Student: The target is a 5-bromo-4-chloroindolyl phosphate hydrolysis family protein from Bacillales: DYRYVQSQLHHAHTKIRTILKSFINIRSIKDFRQVNDIYRISRSIHTSIKQRPAMFFKVESFFYSHLDNALNLVDSYTRLARMPRKSQDEKLKLEQTRITLDEIKRTLIAGLKRLNEEDYERLDVEIELNRLEQQRRHNN

The starting binder is a nanobody: QVQLQESGGGLVQAGGSLRLSCVASGRTSGLDVFVWFRQAPGKERKFVAAIRRGETDYAESVKGRFTISRDNAKNTVHLQMNSLKPEDTAVYYCHSIDVREEEEYWGKGTQVTVSS

Computed backbone of the complex, before any changes:
Amino acid sequence: DYRYVQSQLHHAHTKIRTILKSFINIRSIKDFRQVNDIYRISRSIHTSIKQRPAMFFKVESFFYSHLDNALNLVDSYTRLARMPRKSQDEKLKLEQTRITLDEIKRTLIAGLKRLNEEDYERLDVEIELNRLEQQRRHNN
Amino acid sequence: QVQLQESGGGLVQAGGSLRLSCVASGRTSGLDVFVWFRQAPGKERKFVAAIRRGETDYAESVKGRFTISRDNAKNTVHLQMNSLKPEDTAVYYCHSIDVREEEEYWGKGTQVTVSS
């Protein structure tokens, strides 16, 4: 049980380092920001389970699928974003991938919230305040 | 190793200005991006601004009020904060990443307090 969790932590660490390596392929500061958020949240989940292995059952899907999805989408997105002279279809696929990256980020946040309930109630409020602030500026 | 050190925080009235600095020292050749984050009491660190190779980005809540800039010769990044609001009260952290060494770096933070 402990050895199994340690194996999962090792594999996840390798994947998180691969996300870190993708920054060399990022040209846009906005893309850096998005990928950095995914990296930091993944790192936080990893660190939390390393410190509290008994909590692994709360975020099994992170280790089994979500981190892989994040890694693959980041890799695909950064390669597509760097392509010159994109067709309309390629631009649509790039935007869809960006939207999917935001969905993955929210899924990762939900996982981190399950590990530390008090801190994530505070984070959710902050995210909502930023969304409302952006909405307020757009409505004026 | 790399050390990041923030300075320039303090107490200021709403509507005032502050200029934060982040000095990078050590083996800094791999650092090409700098990010300011802030953390209000009881909250997670939140993105404020970033600079990479002259390109900048800002959180919507600070756009038009804050300006990030970089002095490559001195390995220093600045955050000029104008029209400060009580909502800007936080510890401000400098962050950077060295991709080749696969390391991320954080400063200790500097407190900014904006009174109403």

How does it sit?

Tutor: Every structure and outcome here is computed rather than measured. Numbering runs sequentially along each chain, not by an antibody scheme.

The nanobody covers a mostly helical site. Its V33, V35, A50, I97 and V99 meet a hydrophobic patch formed by target L20, F23, I24, I29 and F32. Around this, acidic binder residues form salt bridges: D57 with target K30 and R33, E102 with target R17 and K21, and E104 with target R43. This design is our reference until a variant beats it.

Student: What does Y to R at position 58, in CDR2, do?

Tutor: The prediction is essentially unchanged. Either side chain only grazes target R33, and the reference keeps tyrosine.

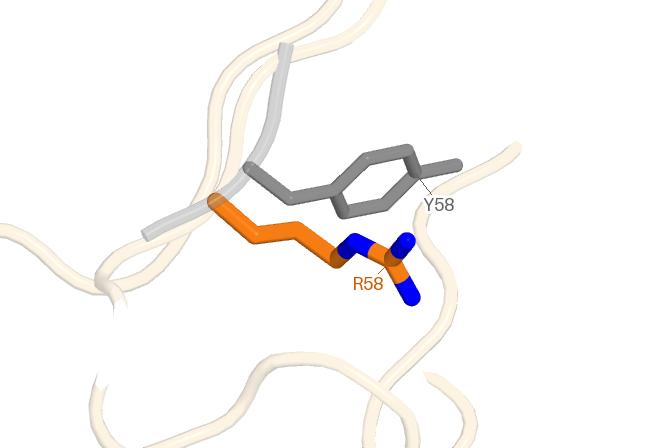
Y to R at position 58, with the old side chain gray and the new one orange; target residues, blue in close-ups, are too distant to appear. These views use one predicted model apiece and draw its polar contacts as dashes; some don't hold up in repeat predictions, and the text doesn't count them.

Student: And I to R at position 97, in CDR3?

Tutor: A large predicted loss. Isoleucine nestles against target L20, F23 and F32. Arginine keeps F23, reaches target Y39 and hydrogen-bonds to N36, but abandons L20 and F32, while binder W106 leaves target R40. New polar contacts apparently cannot repay putting a charge into this hydrophobic patch.

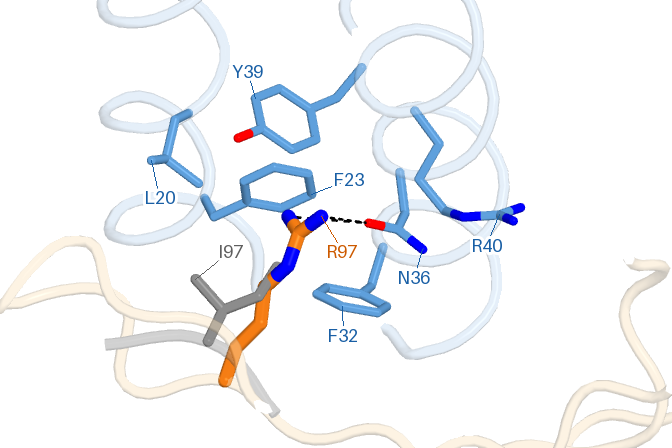
I to R at position 97, with target L20, F23, F32, N36, Y39 and R40.

Student: What about D to V at position 57, in CDR2?

Tutor: It comes out far behind in the prediction. Aspartate lies against target I29 and K30 and pairs with the charges of K30 and R33. Valine cannot form those salt bridges, a likely cause, though the variant cannot be placed reliably on the target.

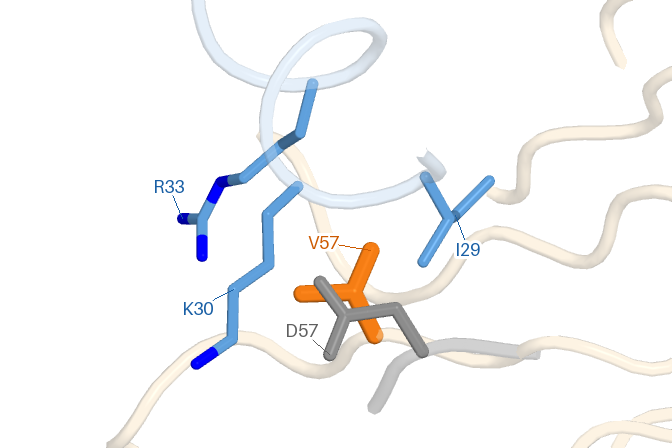
D to V at position 57, with target I29, K30 and R33.

Student: How does V to E at position 99, in CDR3, fare?

Tutor: The modelled interface deteriorates sharply. Valine rests on target F23 and I24, whereas glutamate yields no dependable binding arrangement. Presumably a carboxylate is costly to strip of water against such nonpolar neighbours.

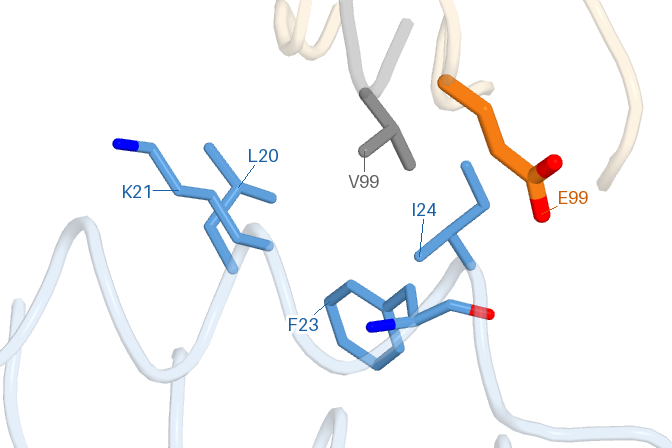
V to E at position 99, laid onto the earlier design's pose, with target L20, K21, F23 and I24.

Student: And E to Q at position 55, in CDR2?

Tutor: A predicted gain, and this variant becomes the reference. Glutamate touches target S28 and I29 and hydrogen-bonds to the I29 backbone. Glutamine gives up S28, keeps the I29 contacts and also bonds to the target's R27 backbone, plausibly because its amide can donate hydrogen bonds. Binder R52 also settles against target I29 and F32.

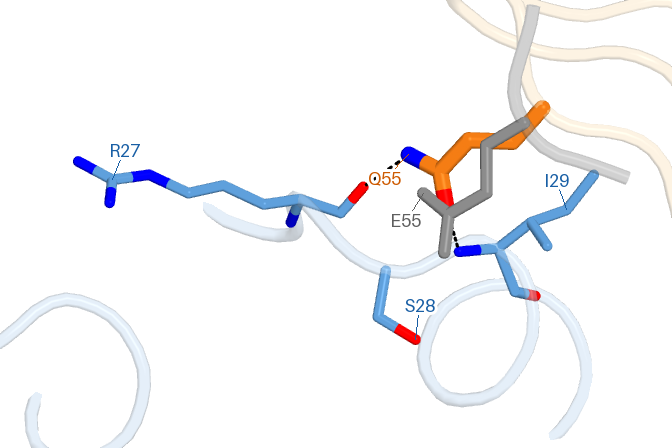
E to Q at position 55, with target R27, S28 and I29.

Student: What about E to Q at position 101, in CDR3?

Tutor: It comes out level in the prediction. Both residues merely brush target R17, so this charge seems to matter little. Glutamate stays.

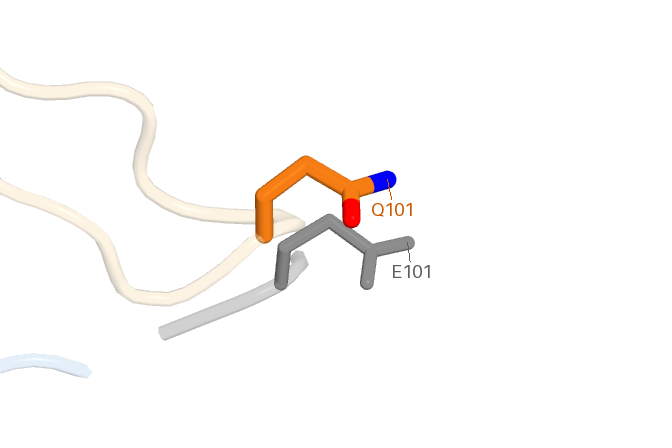
E to Q at position 101, with no target residue near enough to show.

Student: What does I to R at position 97 do on the current reference?

Tutor: It comes out behind in the prediction. Arginine again trades target L20 and F32 for Y39 and a hydrogen bond to N36. Neighbouring contacts shift both ways, with binder V35 leaving target F32 and binder E102 reaching target H13. Isoleucine stays.

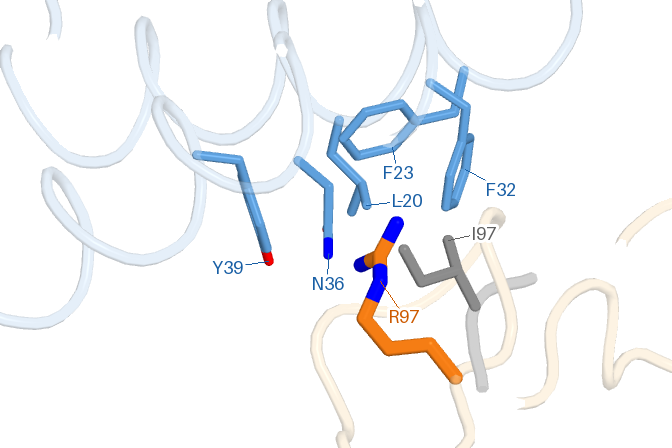
I to R at position 97, with target L20, F23, F32, N36 and Y39.

Student: And Q to N at position 55?

Tutor: The predicted loss is large. Asparagine still touches target I29 but loses the hydrogen bonds to the R27 and I29 backbone, and binder R52 comes away from target I29 and F32. One carbon shorter, the amide probably cannot reach, and no new contact compensates.

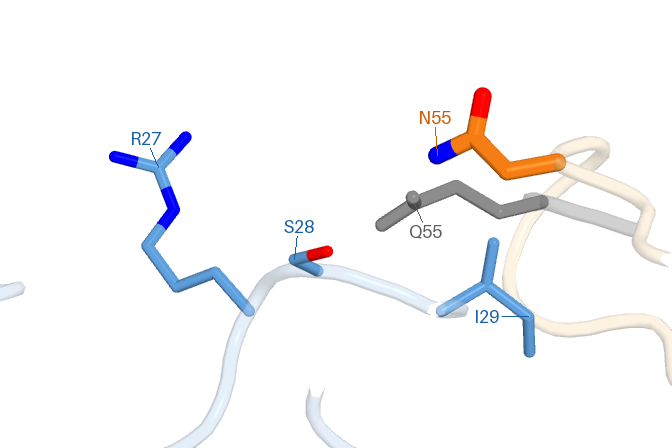
Q to N at position 55, with target R27, S28 and I29.

Student: What happens with E to D at position 104, in CDR3?

Tutor: The modelled interface improves, giving a new reference. Aspartate preserves the contact with target Y39 and the salt bridge to R43, and adds a hydrogen bond to Y39. Binder H95 also gains one to target N36. The shorter side chain seems to position the same charge better.

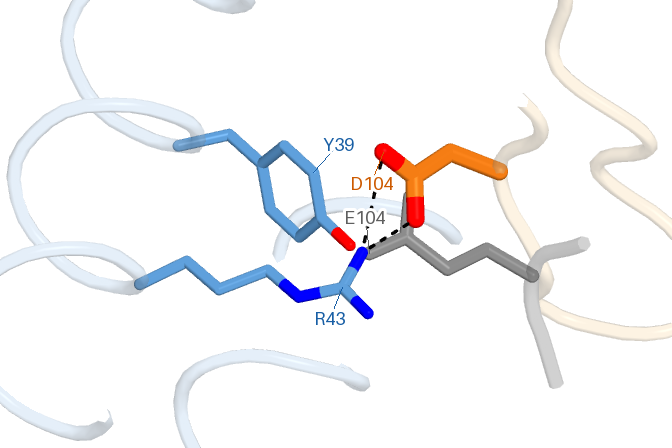
E to D at position 104, with target Y39 and R43.

Student: And V to P at position 99?

Tutor: This comes out ahead in the prediction and is carried forward. Proline covers target F23 and I24 as valine does, while binder R100 gains contact with target I24, and binder E102 with target R17. Its ring remains nonpolar and may hold the loop in a favourable shape.

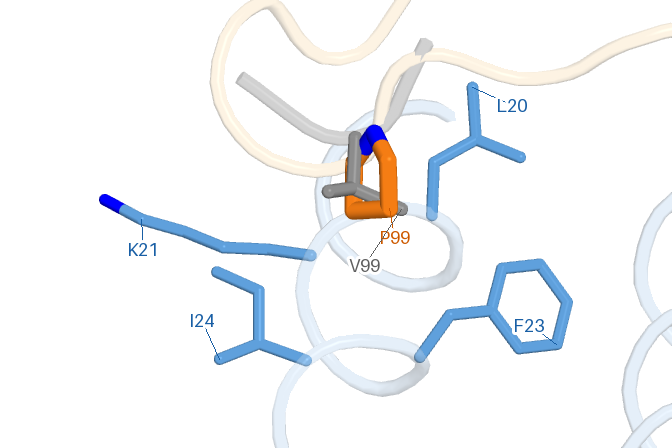
V to P at position 99, with target L20, K21, F23 and I24.

Student: What about T to A at position 56, in CDR2?

Tutor: There is no appreciable predicted change. Both residues have only marginal contact with target I29, and threonine stays.

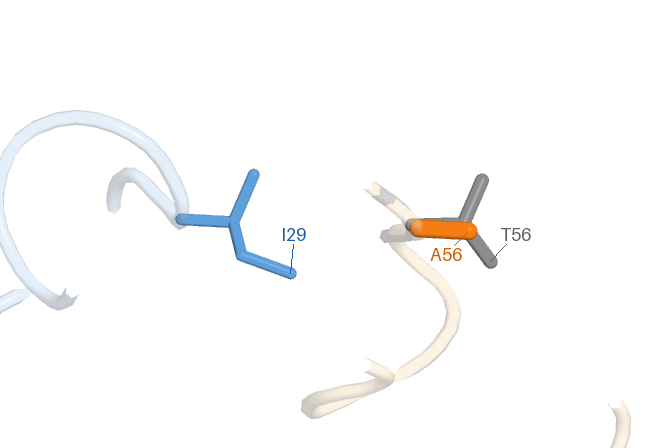
T to A at position 56, with target I29.

Student: How does E to I at position 101 fare?

Tutor: The modelled interface holds steady, so the reference stands. This position now hydrogen-bonds to target R17 through its own backbone, which isoleucine can do as well as glutamate.

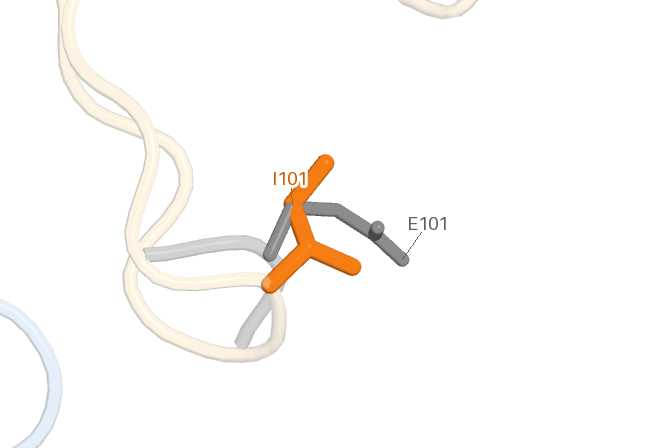
E to I at position 101, with no target residue near enough to show.

Student: And Q to D at position 55?

Tutor: Roughly a tie in the prediction, so glutamine stays. Aspartate loses the bonds to the target's R27 and I29 backbone and hardly reaches I29. Binder R52 rearranges, giving up target F23, I26 and F32 to lie against R27 and bond to its backbone, despite their like charges. That may compensate, but the contacts do not clearly explain why aspartate is tolerated when asparagine, on an earlier reference, is not.

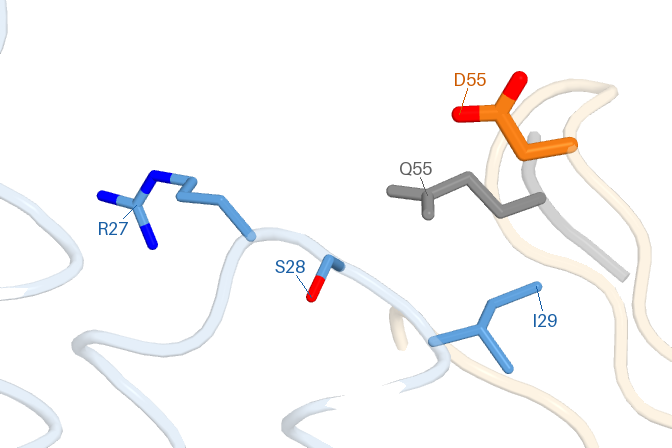
Q to D at position 55, with target R27, S28 and I29.

Student: What does I to Y at position 51, in CDR2, do?

Tutor: The prediction hardly moves. Like isoleucine, the larger ring only skims target I29, and the replacement is not kept.

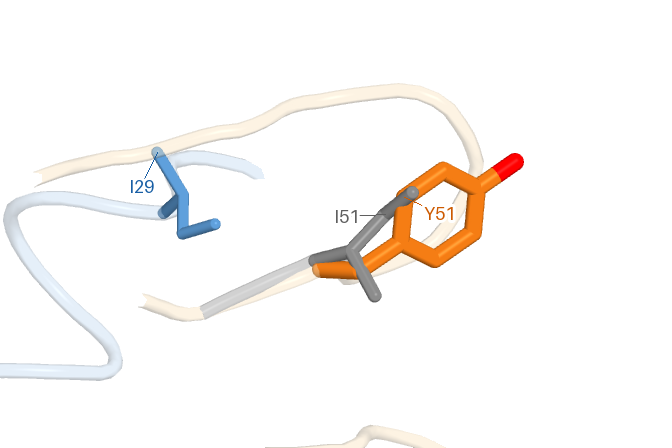
I to Y at position 51, with target I29.

Student: And I to Y at position 97?

Tutor: The modelled interface deteriorates, so isoleucine stays. Tyrosine retains target L20, F23 and F32, adds Y39 and hydrogen-bonds to N36, and CDR3 gains contacts elsewhere. However, binder R52 leaves target I29 and F32, and binder R53 loses its bond to the target's I26 backbone. The bulky ring may win its contacts at CDR2's expense.

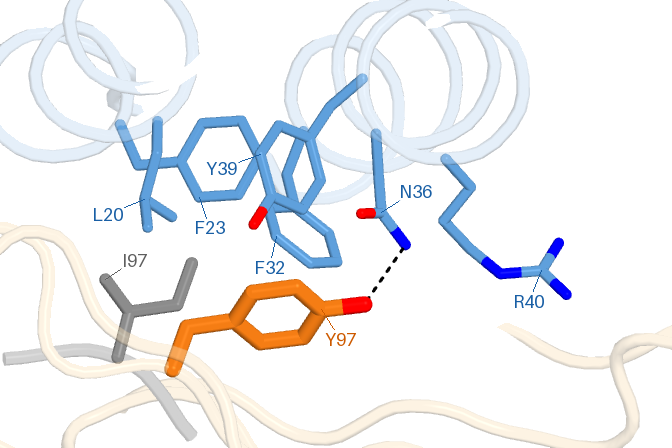
I to Y at position 97, with target L20, F23, F32, N36, Y39 and R40.

Student: What about Y to F at position 58?

Tutor: It is about even with the reference in the prediction and is not adopted. With or without its hydroxyl, the ring scarcely meets target R33.

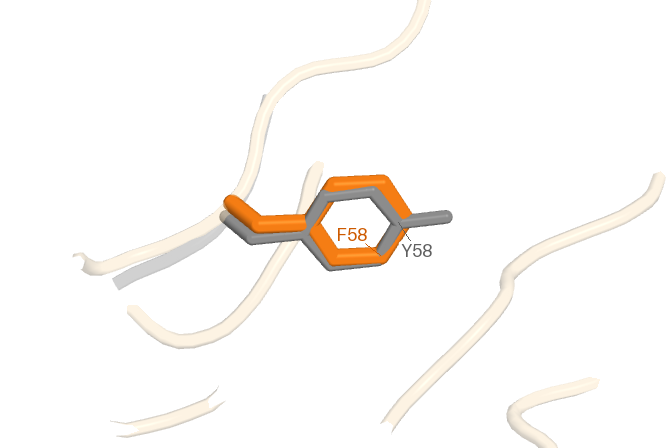
Y to F at position 58, with no target residue near enough to show.

Student: Which design is best overall?

Tutor: The one combining E to Q at position 55, E to D at position 104 and V to P at position 99. It comes out far ahead of the start in the prediction, with a confidently modelled interface: QVQLQESGGGLVQAGGSLRLSCVASGRTSGLDVFVWFRQAPGKERKFVAAIRRGQTDYAESVKGRFTISRDNAKNTVHLQMNSLKPEDTAVYYCHSIDPREEEDYWGKGTQVTVSS

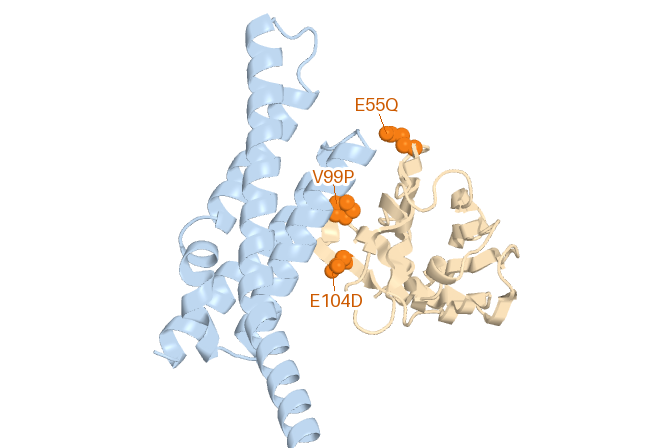
The whole final complex, target pale blue and binder pale orange, with the side chains that differ from the start as orange spheres.

Student: So what does this target want from a binder?

Tutor: The predictions favour a compact nonpolar centre with acidic residues around it. On the binder, isoleucine at 97 fits target L20, F23 and F32, and proline at 99 covers target F23 and I24. Aspartate at 57 pairs with target K30 and R33. Aspartate at 104 hydrogen-bonds to target Y39, although its salt bridge to R43 is absent from the final model. Glutamine at 55 joins binder R52 and R53 in bonding to the target backbone, though aspartate there does about as well in the final setting.

The predictions argue against arginine or bulky tyrosine at 97, glutamate at 99, valine at 57 and asparagine at 55. The replacements tried at binder positions 51, 56, 58 and 101, whose side chains hardly engage the target, make little difference.